A site made of β-strands and an adjoining helix asks a binder to satisfy several kinds of chemistry at once. Backbone groups need hydrogen-bond partners, nonpolar side chains favor shelter from water, and charges are costly to bury unpaired. The ribosomal subunit interface protein of Cellvibrionaceae posed this problem to a designed nanobody.

Target sequence: MQINLSGHHVEVTEALRQCVHAKLSKVFSHNPSLSSISVVLNVEPKQQSVEMITQFMGTQVAIRAVAQDLYEAIPSAAKKLEAALKHRKGQVKSHGNTRVSDNITDGLSVAANVSDEEVNNVA

Starting nanobody: QVQLQESGGGLVQAGGSLRLSCAASGRTDSVFAYGWFRQAPGKEREFVATIFASSGNPYYTDSVKGRFTISRDNAKNTVYLQMNSLKPDDTAVYYCAATNSDVFYPDPSSGYDYWGQGTQVTVSS

Predicted starting complex, target first:
Amino acid sequence: MQINLSGHHVEVTEALRQCVHAKLSKVFSHNPSLSSISVVLNVEPKQQSVEMITQFMGTQVAIRAVAQDLYEAIPSAAKKLEAALKHRKGQVKSHGNTRVSDNITDGLSVAANVSDEEVNNVA
Amino acid sequence: QVQLQESGGGLVQAGGSLRLSCAASGRTDSVFAYGWFRQAPGKEREFVATIFASSGNPYYTDSVKGRFTISRDNAKNTVYLQMNSLKPDDTAVYYCAATNSDVFYPDPSSGYDYWGQGTQVTVSS
């Protein structure tokens, strides 16, 4: 499991690196299929932010967290990332109902296909 | 609030190169990320590349790594996709996309808020 950490307008100190690794270790623990997470720390005159991107369960997942300093932004980003990964798990783990979460709102999914064969219906 | 317009598509022989452009206008100062997606005939729209607006860091799908480069010219508000070593399998309509959300799932149906109209890329063998 790998963390690719960089800074934009900020030097990545050992303290920042340790903070990122500590907060993401739980994310990797809860999501053992993750191979890597890319992290960018940004410092701008008015605010500081953290961007995180990974691939998870066949899709890219990305988040941004903004705070007054990076030590606030990093925990916030890790929480957002874990919530986004959990949401993706819920989409994939709709076993037998993978399309239900996408089209259960159609109201016609009596055969587990939400569009009751409208994909096969020319009229 | 963000408008996107692609250009630069066309016909090219396998092994050739092409550069796509995406002109962004409107409230571009709030954009988190720009992306390129593509849709081949009979296939679902798929992710190609993303560039973060703030950092300029890129991310690529595995099938294009080392061949495609996403970049951004902040002064022109334009995102580029340089496509090298093109293969017939790269034939698709290419779409530029953007999001101003802080959390997104890069699913074409739910991950990006703004889309261009697309530009056709055709790679002949």

All structures were predicted, and the changes in binding came from a computational assessment of them, not from measurement. Each mutant carried one or more swaps in the nanobody and was compared with the parent sequence, meaning the best design up to that point. Residues are numbered sequentially along each chain, not by an antibody scheme.

## Asp102 to Asn

With Asp102 to Asn introduced in CDR3, the predicted affinity for the target fell sharply. The aspartate had paired its backbone with that of target Arg64 and formed salt bridges with target Arg64 and Lys80. The mutant could not be placed reliably on the target. Asparagine has nearly the same shape but no charge, so the lost attraction was the likely cause.

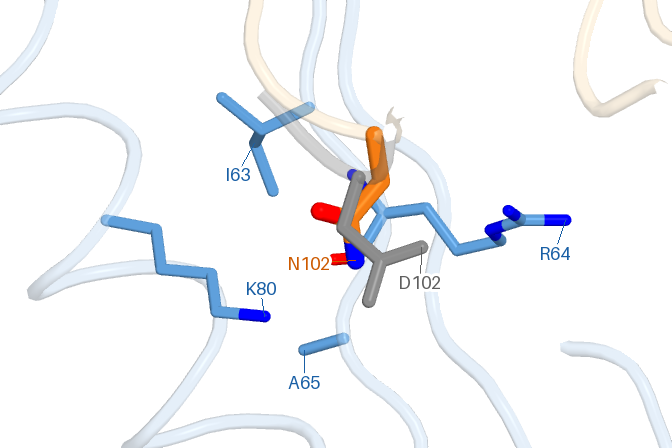
Asp102 to Asn, overlaid on the parent's pose, with the old side chain gray, the new one orange, and target Ile63, Arg64, Ala65 and Lys80 blue. In every panel, a dashed line is a polar contact in that particular model; the discussion ignores those that don't recur across predictions.

## Ser55 to Tyr

The swap was Ser55 to Tyr in CDR2, and the modelled hold on the target was neither tighter nor looser. Serine had rested against target Val40 and hydrogen-bonded to target Glu51, whereas tyrosine lay against target His8. The new contact may have offset those lost, and the serine stayed.

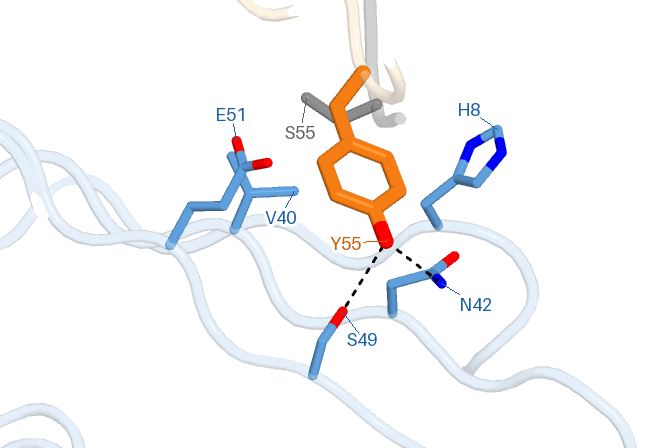
Ser55 to Tyr, with target His8, Val40 and Glu51.

## Phe32 to Glu and Ser54 to Thr

Against a mutant combining Phe32 to Glu with Ser54 to Thr, the parent sequence was predicted to be much the better binder. In CDR1, Phe32 had nestled against target Glu51, Ala62, Ile63 and Arg64. In CDR2, Ser54 had hydrogen-bonded to target His8 and Glu44. No dependable complex emerged for the mutant. Replacing an aromatic ring with an acid beside target Glu51 was plausibly costly, but the paired swaps could not be judged separately.

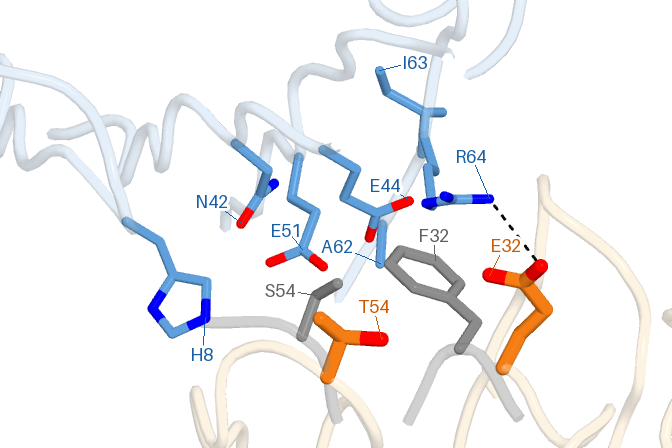
Phe32 to Glu and Ser54 to Thr, with target His8, Glu44, Glu51 and Arg64.

## Phe104 to Met

The calculation for Phe104 to Met gave essentially unaltered binding. Although the pose shifted, methionine kept this CDR3 position's backbone hydrogen bond and packing with target Ala62. A flexible nonpolar chain apparently served as well as the ring, and Phe104 was retained.

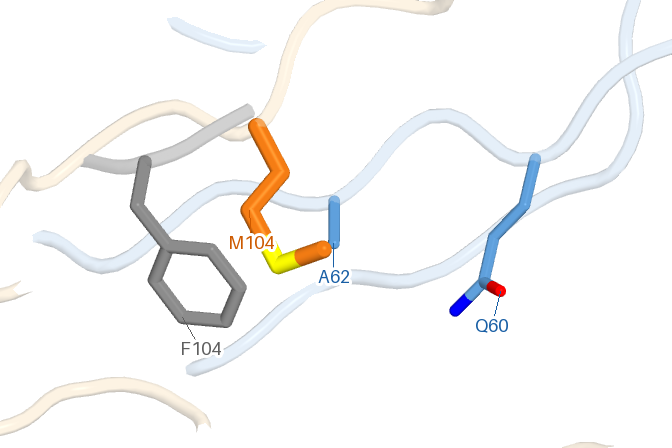
Phe104 to Met, beside target Gln60 and Ala62.

## Tyr105 to Trp

In the presence of Tyr105 to Trp, modelled binding appeared enhanced. This CDR3 tyrosine had leaned on Ala84 and His87 of the target helix. Tryptophan instead met target Gln60 and Val61 on the strand and Arg88 on the helix. Its broad indole ring may have suited the space between the two elements. This mutant became the parent sequence.

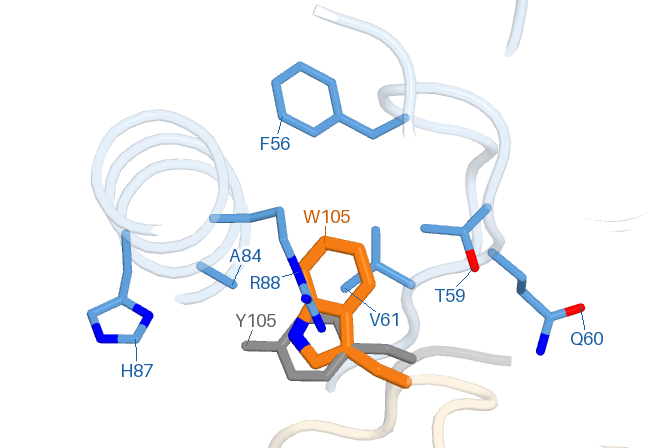
Tyr105 to Trp, with target Gln60, Val61, Ala84, His87 and Arg88.

## Pro58 to Thr and Trp105 to Tyr

With Pro58 to Thr and Trp105 to Tyr introduced, predicted affinity held steady. Neither residue at CDR2 position 58 touched the target consistently. In a shifted pose, the restored tyrosine lay on target Val61 and hydrogen-bonded to the backbone of target Ala84, while binder Val31 gained a backbone hydrogen bond to target Arg64. These bonds may have compensated for the smaller ring. The parent sequence kept Pro58 and Trp105.

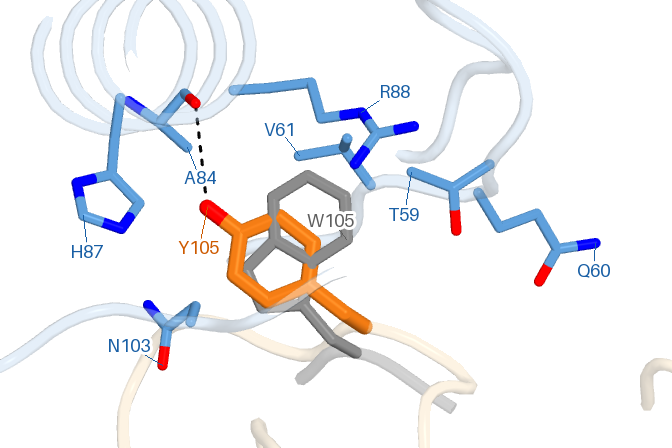
Trp105 to Tyr, with target Gln60, Val61, Ala84 and Arg88.

## Phe104 to Arg

The swap was Phe104 to Arg, and the computed hold on the target became far looser. Phenylalanine had covered target Ala62 and bonded to its backbone, but the arginine mutant found no convincing position. Since methionine had been tolerated, the trouble was probably the placing of a charge against a nonpolar patch.

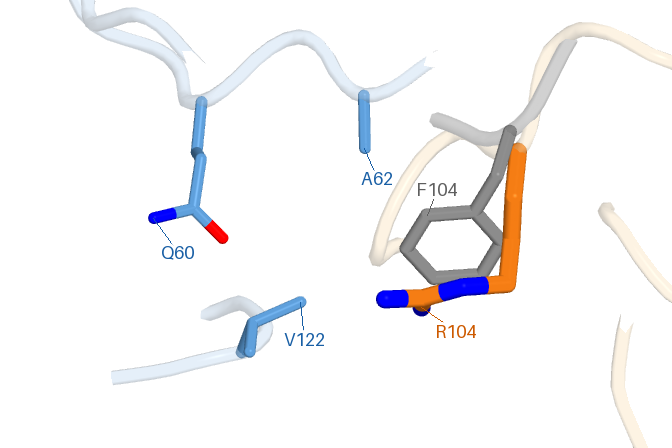
Phe104 to Arg, with target Gln60 and Ala62.

## Asp102 to Glu

Set against Asp102 to Glu, the parent sequence remained by far the better predicted binder. Aspartate had packed against target Arg64 and Lys80 and formed salt bridges with them. Glutamate preserved the charge, yet the mutant's placement was uncertain. Its extra methylene may have carried the carboxylate beyond the point where ion pairing and the backbone bond to target Arg64 were compatible.

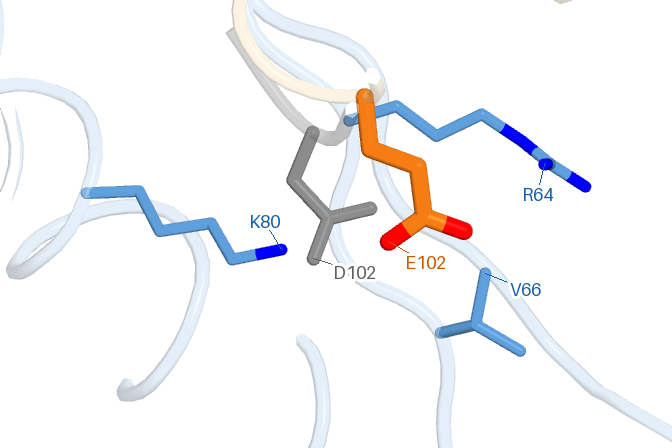
Asp102 to Glu, with target Arg64, Val66 and Lys80.

## Asp102 to Tyr

Much weaker binding was computed for Asp102 to Tyr. No trustworthy arrangement replaced the aspartate's links to target Arg64 and Lys80. Tyrosine is both neutral and bulky, so the result supported the inference that this basic patch favored a short acid.

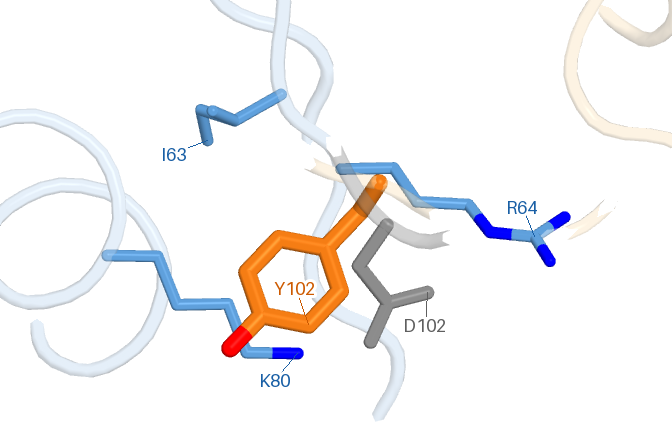
Asp102 to Tyr, overlaid on the parent's pose, with target Ile63, Arg64 and Lys80.

## Asn100 to Asp and Pro106 to Gly

In the presence of Asn100 to Asp and Pro106 to Gly, both in CDR3, predicted binding appeared unaffected. Position 100 kept its backbone hydrogen bond to target Arg64. Glycine, which has the amide hydrogen that proline lacks, traded packing on target Gln60 for a backbone bond to it. Binder Asp107 also gained a salt bridge with target Arg88. Lost packing and greater loop flexibility may have cancelled these gains, and neither swap was kept.

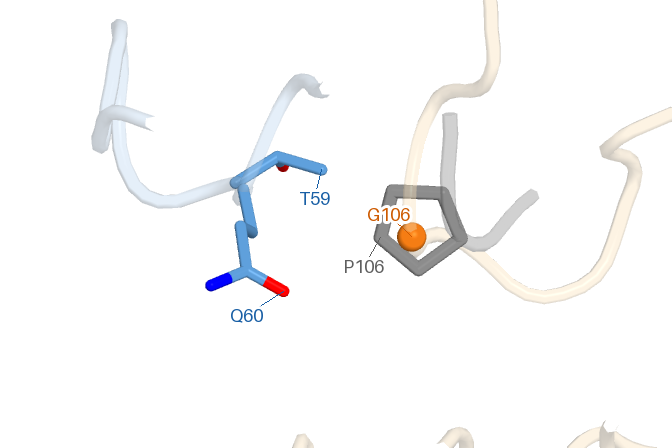
Pro106 to Gly, beside target Thr59 and Gln60.

## Phe32 to Asp

With Phe32 to Asp introduced, computed affinity fell steeply. The ring had spanned target Glu51, Ala62, Ile63 and Arg64, and without it the model settled on no clear complex. A small acid probably could not cover that surface, and target Glu51 may have repelled it.

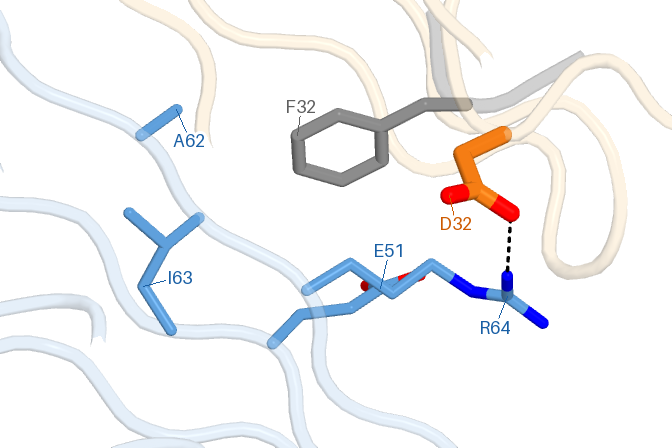
Phe32 to Asp, with target Glu51, Ala62, Ile63 and Arg64.

## Thr50 to Ser

The swap was Thr50 to Ser in CDR2, and the predicted hold was far looser. Threonine had made no lasting contact with the target, yet the serine mutant could not be positioned with confidence. The contacts did not explain this result.

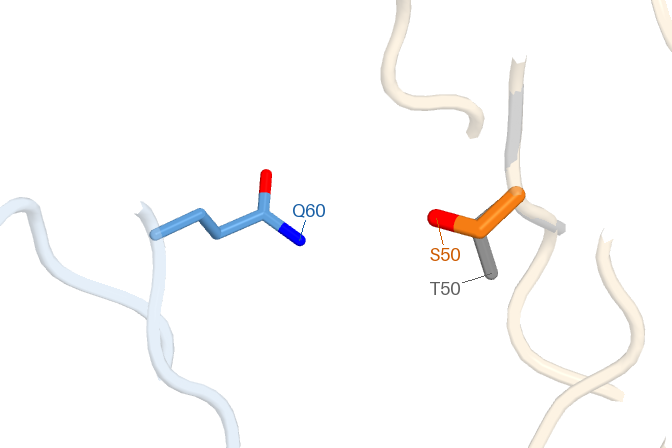
Thr50 to Ser, overlaid on the parent's pose, with target Gln60.

## Trp105 to Pro

Compared with Trp105 to Pro, the parent sequence was expected to bind far better. The indole had lain against target Gln60, Val61 and Arg88, while the proline mutant had no well-defined binding mode. Proline offers little surface and constrains the backbone, so it may have both removed packing and distorted CDR3.

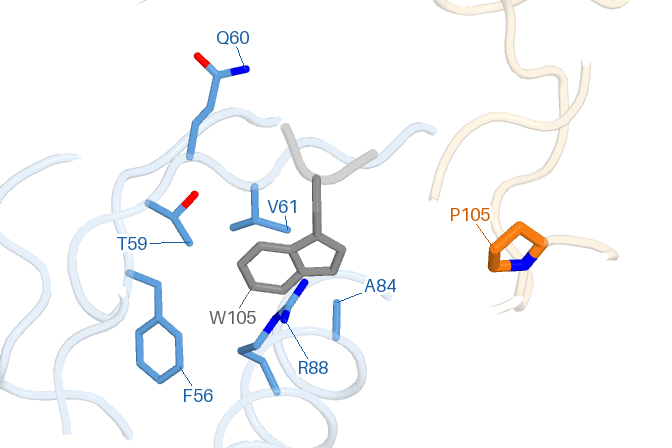
Trp105 to Pro, overlaid on the parent's pose, with target Gln60, Val61 and Arg88.

## Ser54 to Thr and Asp107 to Asn

For Ser54 to Thr together with Asp107 to Asn, tighter binding was computed. The pose shifted, and position 54 exchanged a backbone hydrogen bond to target His8 for packing against target Asn42, perhaps helped by threonine's added methyl group. In CDR3, Asn107 made a backbone hydrogen bond to target Thr59, where aspartate had lacked a regular partner. Either swap or both could have supplied the gain, and both entered the parent sequence.

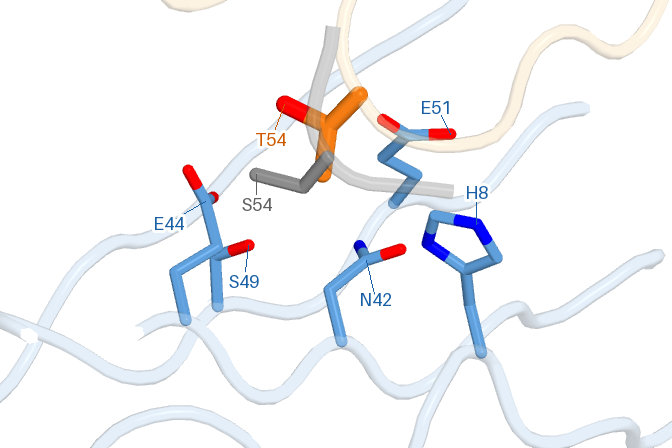
Ser54 to Thr, with target His8, Asn42 and Glu44.

## Pro106 to Ile

In the presence of Pro106 to Ile, modelled binding appeared greatly enhanced. Proline had only rested on target Gln60. Isoleucine paired with the backbone of that residue and packed against both it and target Ala62, while binder Trp105 gained contact with target Phe56. Glycine had made the same backbone bond in an earlier double mutant without net benefit, which suggested that the branched nonpolar side chain mattered too. The swap was carried forward.

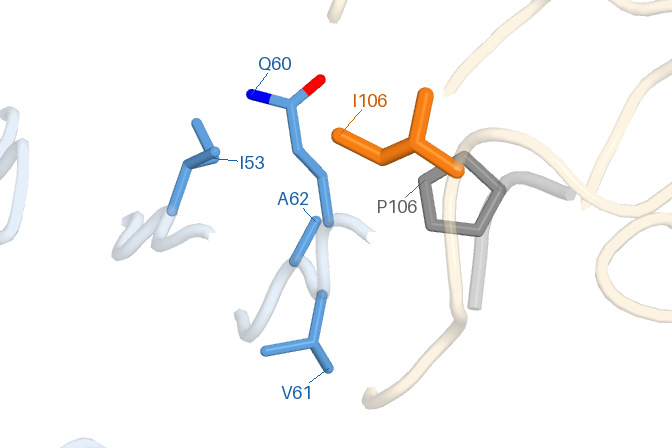
Pro106 to Ile, with target Ile53, Gln60, Val61 and Ala62.

## Phe32 to Asp in the new parent sequence

With Phe32 to Asp introduced into this parent sequence, predicted affinity again fell sharply. This time a complex could be modelled. Aspartate formed a salt bridge with target Arg64 but gave up the ring's contacts with target Glu51, Ala62 and Ile63. Target Arg64 also lost its hydrogen bonds with binder Ser30 and Asn100 and its salt bridge with binder Asp102. The new acid seemed to compete for an arginine that was already well partnered.

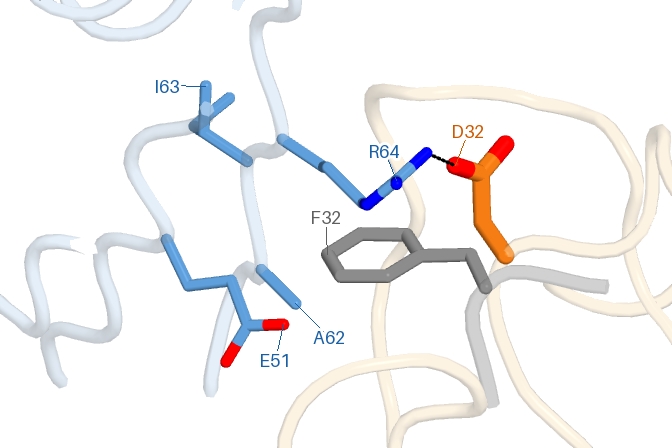
Phe32 to Asp, among target Glu51, Ala62, Ile63 and Arg64.

## Phe104 to Tyr and Ile106 to Pro

Against Phe104 to Tyr combined with Ile106 to Pro, the parent sequence was much the better predicted binder. Tyrosine preserved the contacts with target Ala62, but proline lost the backbone bond and merely grazed target Thr59 and Gln60. As the pose moved, binder Trp105 left target Phe56 and Gln60 and met target Ala84. The proline was the likelier cause, since it reversed a large gain, although a cost from tyrosine could not be excluded.

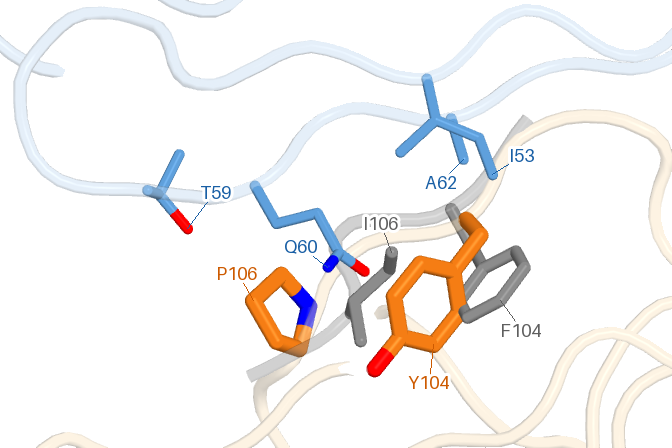
Phe104 to Tyr and Ile106 to Pro, with target Ile53, Thr59, Gln60 and Ala62.

## Asn100 to Glu

The calculation for Asn100 to Glu gave about the same binding. The pose shifted, but the backbone hydrogen bond to target Arg64 persisted, as it had with aspartate. A contact made through the main chain probably left some freedom in the choice of side chain. Asn100 was retained.

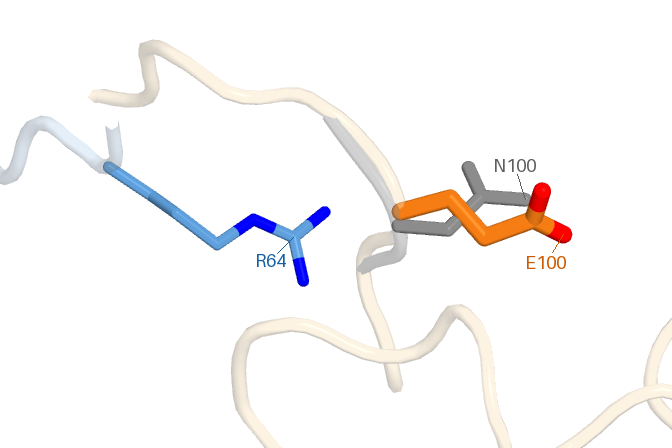
Asn100 to Glu, beside target Arg64.

## What the predictions favored

The best design carried Ser54 to Thr, Tyr105 to Trp, Pro106 to Ile and Asp107 to Asn. Its interface was modelled with confidence, and it was predicted to bind far better than the starting nanobody.

Final sequence: QVQLQESGGGLVQAGGSLRLSCAASGRTDSVFAYGWFRQAPGKEREFVATIFATSGNPYYTDSVKGRFTISRDNAKNTVYLQMNSLKPDDTAVYYCAATNSDVFWINPSSGYDYWGQGTQVTVSS

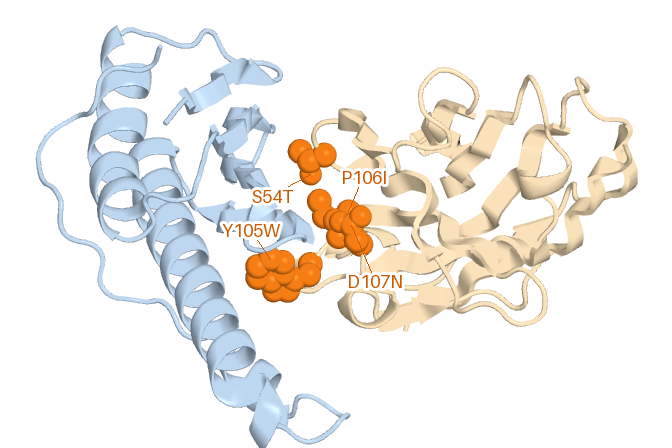
The whole final complex, with the target pale blue, the binder pale orange, and the side chains that differ from the start as orange spheres.

The predictions favored a CDR3 that ran along the target strand, with binder positions 102, 104 and 106 pairing backbone to backbone with target Arg64, Ala62 and Gln60. Position 102 called for aspartate, apparently for both its charge and its short reach toward target Arg64 and Lys80. Position 104 accepted nonpolar phenylalanine or methionine, and 106 did best with isoleucine, which supplied both a backbone donor and packing. Position 105 favored an aromatic ring, preferably tryptophan, although tyrosine matched it when accompanied by Thr58.

Outside CDR3, the predictions favored phenylalanine at binder position 32, lying across target Glu51 and Ala62 to Arg64. Binder Phe52 and Tyr59 covered target Ile53 but were never varied. Binder Thr54 and Asn107 were supported only as a pair, while positions 55 and 100 tolerated the swaps tried.

The binder changes to avoid, by these predictions, were an acid at 32, a neutral or longer residue at 102, arginine at 104, proline at 105 or 106, and, for reasons the contacts did not reveal, serine at 50.